# Recognizing a helical face of FliJ

A tyrosine presents its aromatic ring on a helical face of the flagellar protein FliJ from Campylobacterota, with leucine, methionine and several polar side chains for company. This face is the target of a 70-residue minibinder. All structures here are computed, and every verdict on binding is a prediction from the modelled interface, not a measurement.

Target sequence: MIKEIHVKQIRIRYIRVLEKFFTRTVSLLKLENFDHELFKKRTLKNYEEMQKAEEIELYSSYMTDVKNFIEKTMQFVNEHSKTFENERAILLKDANLLQKEKKSQSYSKDKHKHKKFNDEY

Starting binder: SEYLTPEERERLIRRVRRNIAFLKRKENWMYYFKNKRILRKLLRGPLRLTPSERATLAATAQMIREDEAQ

Here is the predicted structure of the unmutated complex.
């Protein structure tokens, strides 16, 4: 059914733009000379770009957590904090956990436990 | 639930334009861009809104009601 293929393509594109926002945000947070106003300006531009993609239901817990990270980032940006130091630290910690979660997801997906190492000895 | 009627679409366009004006005044940029995405979608023709899009409109309506109550 053409509707099913279209839905899968929309979901793939949506996941891709969410991960792109995540990756860009992490890069901005890690800049050596972090500038709160530059971060806010770039993050708003990246969010507008991300919002051009059609939104669709997400099934993985990882992608749901990425979406929650994005919304938390935007909440902090909207609050206009004076230094953004606490917010930056929180977001960096959350990003590290998400990167570990992604690695665990990929590892589980690709891991084949049916091989018997004992047979080779 | 499913596809919007032409009348529902027209009402939502007007509502979303009001939402965008309100959100710009409040500098709520996350919801501003979420509502702009919905407006763009509505202007392209009859379609259905996702549960997330409906949640965005409901949250924005609540923000407006709370602001008006002050």
């Amino acid at each position: 059914m053409i509707k099913e293929i279209h839905v899968k393509q929309i979901r793939i594109r949506y996941i891709r733009v969410l991960e792109k926002f995540f990756t860009r945000t992490v890069s901005l947070l890690k800049l050596e000379n972090f500038d709160h106003e530059l971060f806010k300006k770039r993050t708003l531009k990246n969010y507008e770009e991300m919002q051009k993609a059609e939104e669709i239901e997400l099934y993985s817990s990882y992608m749901t957590d990425v979406k929650n990270f994005i919304e938390k980032t935007m909440q902090f940006v909207n609050e206009h904090s004076k230094t953004f130091e606490n917010e930056r630290a929180i977001l960096l910690k959350d990003a590290n956990l998400l990167q570990k979660e992604k690695k665990s997801q990929s590892y589980s997906k690709d891991k084949h436990k049916h091989k018997k190492f004992n047979d080779e000895y | 639930s499913e596809y919007l009627t032409p009348e529902e679409r027209e009402r939502l366009i007007r509502r979303v334009r009001r939402n965008i004006a309100f959100l710009k005044r409040k500098e709520n940029w996350m919801y501003y861009f979420k509502n702009k995405r919905i407006l763009r979608k509505l202007l392209r023709g009859p379609l259905r809104l996702t549960p997330s899009e409906r949640a965005t409109l409901a949250a924005t309506a609540q923000m407006i009601r709370e602001d008006e109550a002050q």

The tyrosine is the target's Tyr47, and the binder meets it through its second helix. The starting design is the first running best, and each mutant is built on and compared with the running best of the moment.

## Asn28Phe, Met30Ala and Arg48Gln

The binder's loop residue Asn28 hydrogen-bonds to the target's Asn78. Met30, in helix 2, rests against the target's Tyr47, Glu71 and Met74, while Arg48, in a loop, has no lasting contact. The mutant comes out far behind in the prediction and cannot be placed reliably. Losing both a hydrogen bond and a sizeable nonpolar side chain may be responsible.

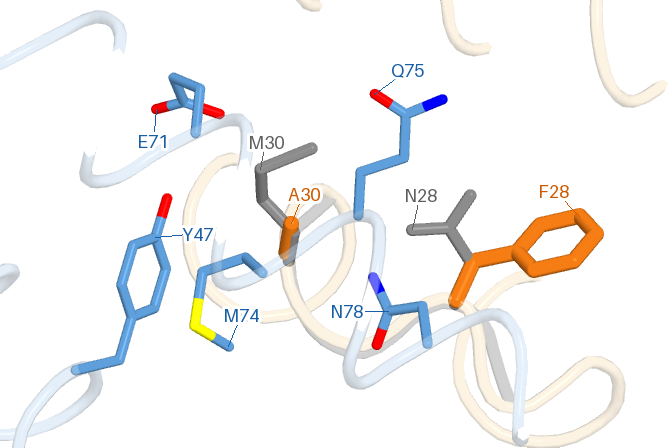
Met30Ala and Asn28Phe near the target's Tyr47, Met74 and Asn78, with old side chains gray, new ones orange and target residues blue. In every panel, a dashed line is a polar contact in that particular model; the discussion ignores those that don't recur across predictions.

## Met30Trp and Arg37Asn

Met30 changes together with Arg37 of helix 2, which forms a salt bridge to the target's Glu55 and hydrogen-bonds to Gln51 and the backbone of Gln51 and Ala53. The pair is predicted to impair binding. No dependable pose emerges, so the contacts cannot say why.

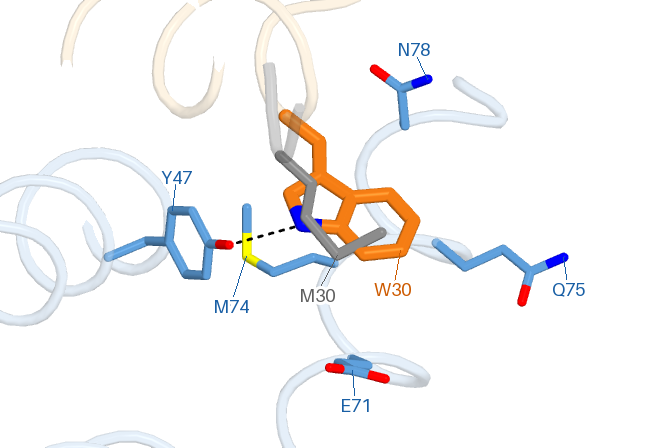
Met30Trp beside the target's Tyr47, Met74 and Asn78.

## Met30Gln and Phe33Arg

Met30 and Phe33, a helical turn apart, both lean on the target's Tyr47, and Phe33 also touches Glu48. The modelled interface deteriorates sharply, leaving the binder's position uncertain. Polar replacements probably give the tyrosine ring poor cover.

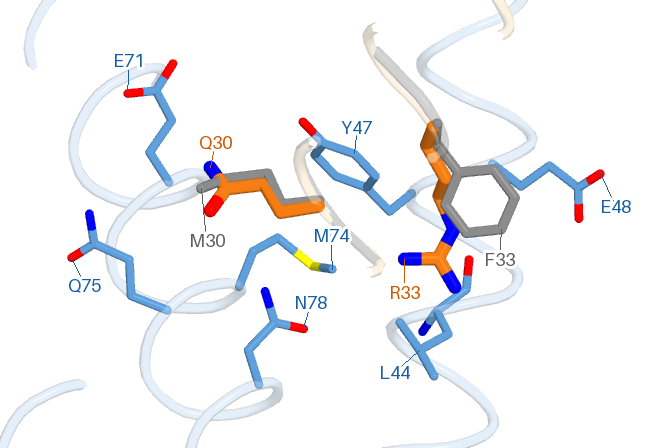
Met30Gln and Phe33Arg, laid onto the earlier design's pose, near the target's Leu44, Tyr47 and Met74.

## Met30Phe, Arg48Lys and Ser52Pro

Besides Met30 and the noncontacting Arg48, this mutant alters Ser52 of helix 3, which hydrogen-bonds to the target's Glu55. It scores far below the running best, with no trustworthy pose. Proline cannot donate that bond, and a rigid ring may fit differently from methionine, but these effects are not separated.

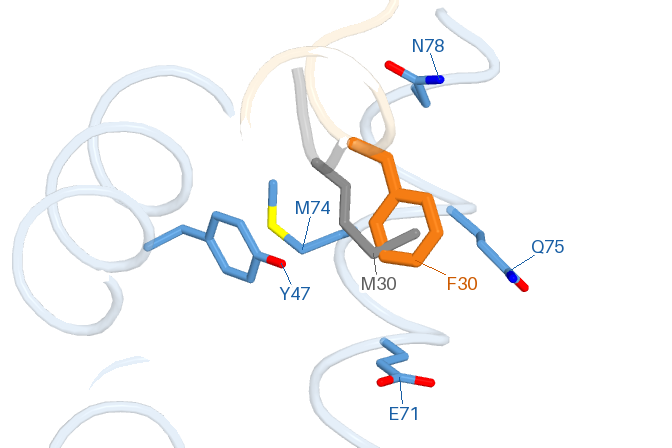
Met30Phe beside the target's Tyr47, Glu71 and Met74.

## Leu47Arg

The binder's Leu47 lies in a loop and keeps no hold on the target. The prediction is essentially unchanged. Arginine finds no regular partner either, so the running best stays.

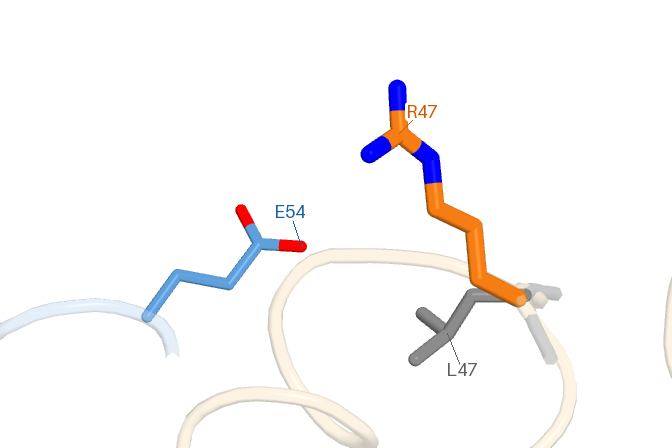
Leu47Arg with the target's Glu54.

## Glu27Asp, Arg37Tyr and Lys41Tyr

The binder's loop residue Glu27 grazes the target's Asn78 and His80. In helix 2, Arg37 engages Gln51, Ala53 and Glu55, while Lys41 has no persistent partner. These mutations are predicted to impair binding severely, and the pose is unresolved. Bulky rings may suit this polar stretch poorly, though none is tested alone.

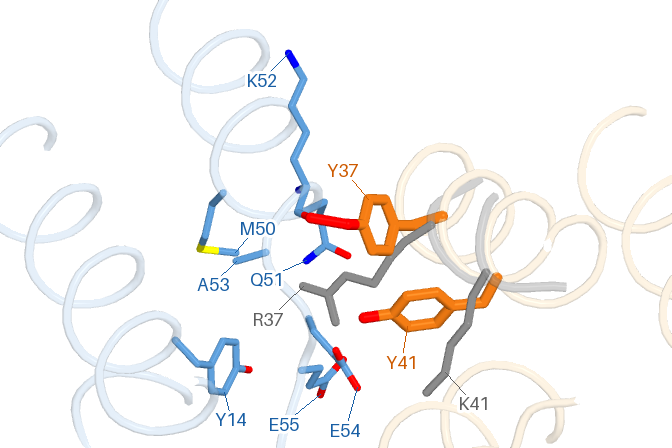
Arg37Tyr and Lys41Tyr near the target's Gln51, Ala53 and Glu55.

## Glu27Ile, Asn28Gln and Arg37Asp

The binder's Glu27 and Asn28 both lie by the target's Asn78, and Arg37 pairs with Glu55. The mutant comes out behind in the prediction. Without a credible pose the cause is open, although aspartate could be repelled by Glu55.

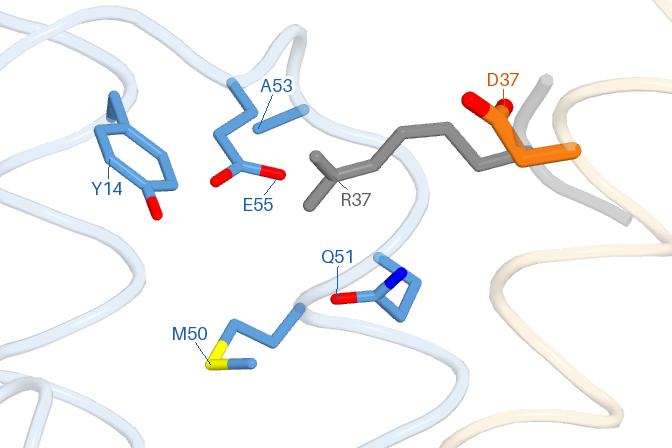
Arg37Asp near the target's Gln51, Ala53 and Glu55.

## Asn28Ser

Here the binder's Asn28, hydrogen-bonded to the target's Asn78, changes alone. The mutant scores about level with the running best and is not kept. The shorter serine only brushes Asn78, which suggests that the hydrogen bond contributes little.

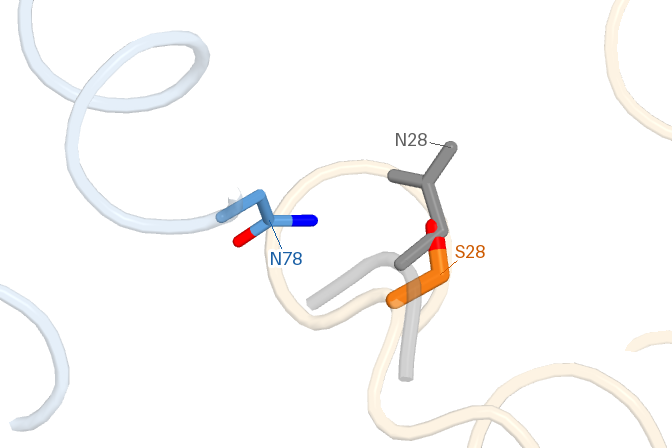
Asn28Ser beside the target's Asn78.

## Glu10Ala and Ala59Glu

Neither Glu10 in the binder's first helix nor Ala59 in its third engages the target. Predicted binding holds about steady. The replacements also stay out of the interface and are not retained.

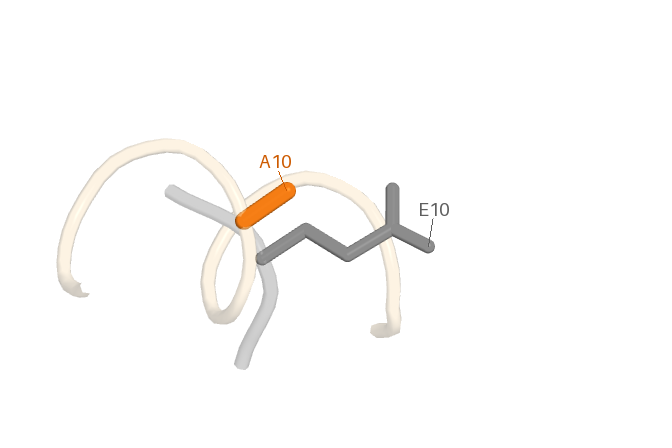
Glu10Ala, with no target residue close enough to draw.

## Phe33Tyr

The binder's Phe33 lies against the target's Tyr47 and Glu48. With a hydroxyl added, the modelled interface is about as good as before, and the starting design remains the running best. Tyr33 hydrogen-bonds to Glu48 and reaches Gln51, but the cost of drawing polar groups away from water may cancel the benefit.

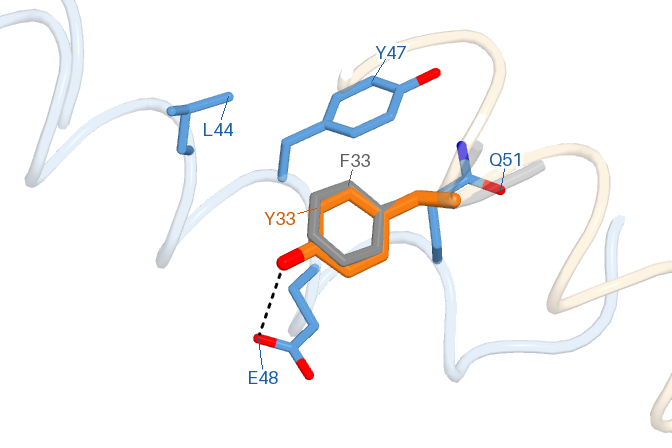
Phe33Tyr among the target's Leu44, Tyr47, Glu48 and Gln51.

## Arg48His

The binder's Arg48 sits in a loop without a settled target partner. Histidine makes no appreciable difference to the prediction. It is equally unengaged and is not carried forward.

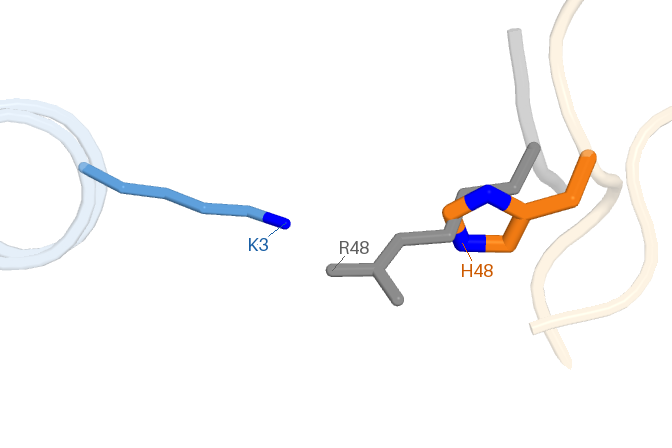
Arg48His with the target's Lys3.

## Met30Trp and Phe33Leu

The binder's Met30 touches the target's Tyr47, Glu71 and Met74, and Phe33 touches Tyr47 and Glu48. This mutant comes out far ahead in the prediction and becomes the running best.

Trp30 hydrogen-bonds to Tyr47 and spreads over Tyr47, Met74, Gln75 and Asn78. Leu33 keeps the Tyr47 and Glu48 contacts and adds a hydrogen bond to Gln51 involving backbone. The binder gives up the Lys34 salt bridge to Glu71, the Trp29 backbone bond to Asn78 and the Arg37 bond to the Gln51 side chain.

Tryptophan offers a broad nonpolar face with a hydrogen-bond donor, which plausibly suits this mixed surface. Since it fared poorly earlier with Phe33 present, the smaller leucine may give it room.

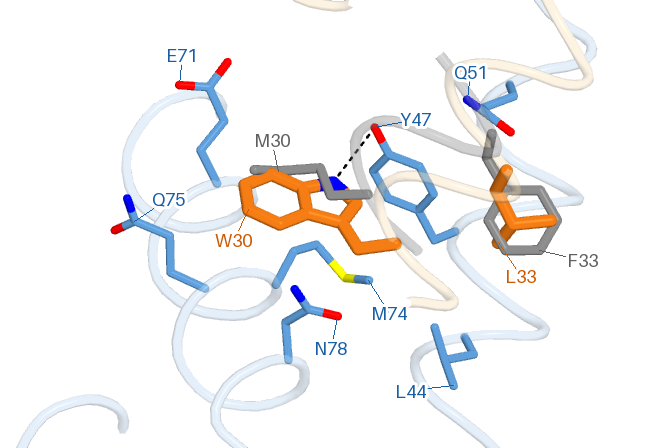
Met30Trp and Phe33Leu around the target's Tyr47, Gln51, Met74 and Asn78.

## Arg37Asn

In the running best, the binder's Arg37 touches the target's Gln51 and hydrogen-bonds to the backbone of Gln51 and Ala53, but no longer bridges to Glu55. The modelled interface improves with asparagine, which is carried forward.

Asn37 retains the Gln51 contact and backbone bond. Trp30 gains a backbone hydrogen bond with Asn78, while Leu33 loses its bond to Gln51, so the shorter side chain may let the helix settle differently. This design differs from the earlier Met30Trp and Arg37Asn mutant only at position 33, showing that leucine matters to the prediction in this combination.

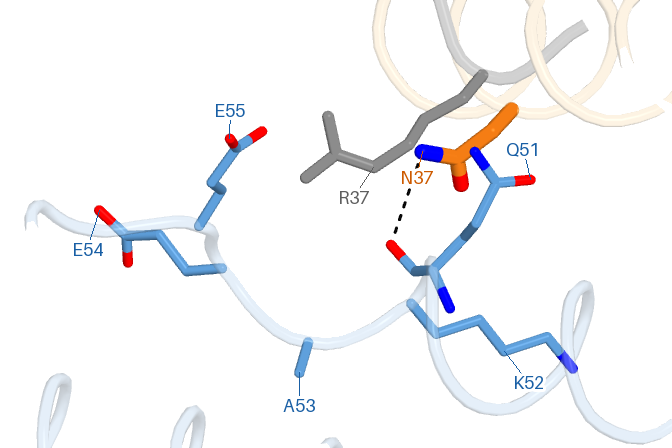
Arg37Asn near the target's Gln51, Ala53 and Glu55.

## Trp29Asn

Trp29, in the binder's second helix, covers the target's Leu44 and shares a backbone hydrogen bond with Asn78. The mutant scores below the running best. Asn29 preserves both contacts, but a small polar amide presumably shields leucine less well than an indole ring, and Trp29 stays.

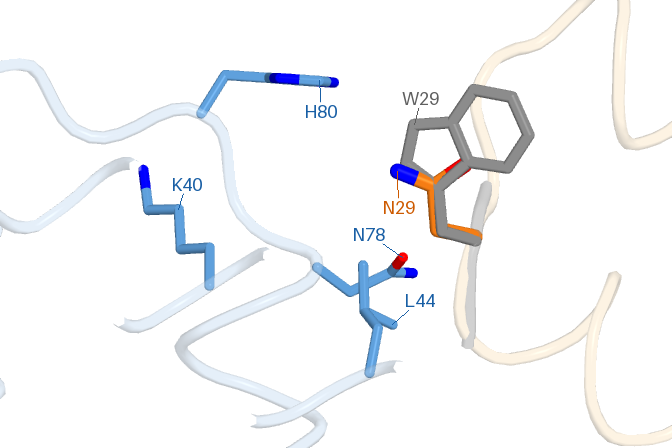
Trp29Asn near the target's Leu44, Asn78 and His80.

## Arg48Lys, Glu53Asp and Ala61Gly

The binder's Arg48 in the loop and Glu53 and Ala61 in helix 3 all lack sustained target contacts. Together the mutations are predicted to improve binding, and all three enter the running best. The new residues are no more engaged than the old, so contacts do not explain the gain.

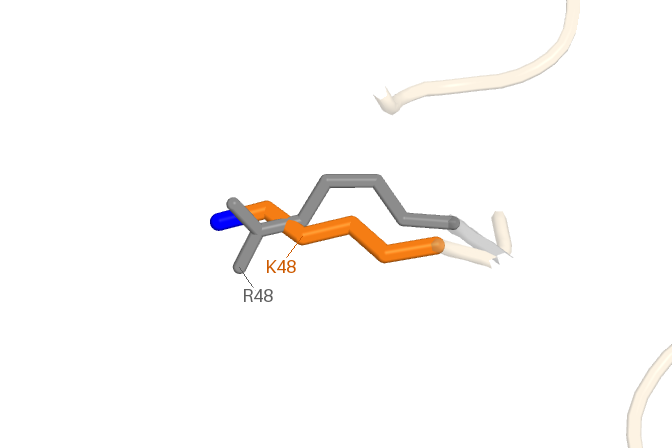
Arg48Lys, with no target residue near enough to draw.

## Glu10Ala, Trp30Phe and Asn37Arg

The binder's Glu10 is away from the interface. Trp30 spans the target's Tyr47, Met74, Gln75 and Asn78, and Asn37 holds Gln51. The modelled interface deteriorates greatly, and the mutant is dropped.

Phe30 still touches Tyr47, Met74 and Asn78, but loses Gln75 and the hydrogen bonds of Trp30. Arg37 gains a Glu55 salt bridge and a bond to the Ala53 backbone, while the binder's Arg40 loses touch with Lys52. Ala10 contacts nothing. The smaller ring and the reversal at position 37 probably both contribute.

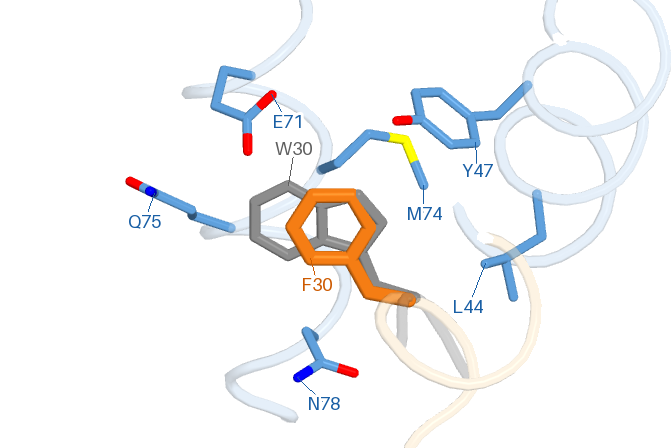
Trp30Phe beside the target's Tyr47, Met74, Gln75 and Asn78.

## What FliJ asks of a binder

The best design overall carries Met30Trp, Phe33Leu, Arg37Asn, Arg48Lys, Glu53Asp and Ala61Gly. It comes out far ahead of the start in the prediction, with a confidently modelled interface.

Final binder: SEYLTPEERERLIRRVRRNIAFLKRKENWWYYLKNKNILRKLLRGPLKLTPSDRATLAATGQMIREDEAQ

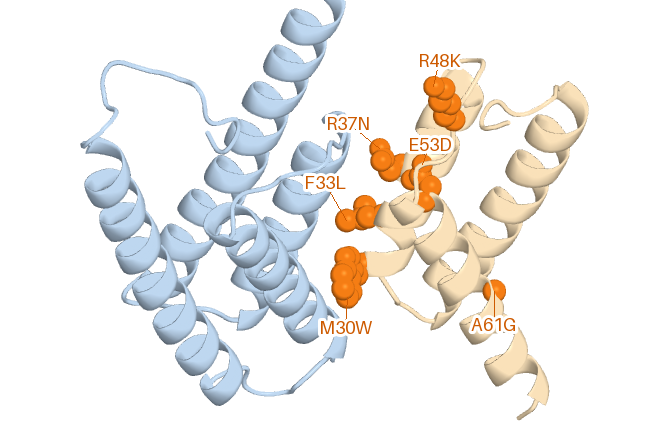
The final complex, with the target pale blue, the binder pale orange and side chains that differ from the start as orange spheres.

The predictions favor an interface carried by the binder's second helix. Position 29 is better served by tryptophan than by a small polar residue over the target's Leu44. Position 30 favors tryptophan across Tyr47, Met74, Gln75 and Asn78, provided it is paired with the compact, nonpolar Leu33 against Leu44, Tyr47 and Glu48. In that setting, position 37 prefers a short neutral amide that reaches the Gln51 backbone.

At the rim, the binder's Lys36 pairs with the target's Glu48, Arg40 touches Lys52, and Asn28 makes an apparently dispensable bond to Asn78. The predictions argue against stripping nonpolar cover from Leu44 and Tyr47, and against combining Trp30 with Phe33. They also caution against valuing an added hydrogen bond or salt bridge above the fit of neighboring side chains.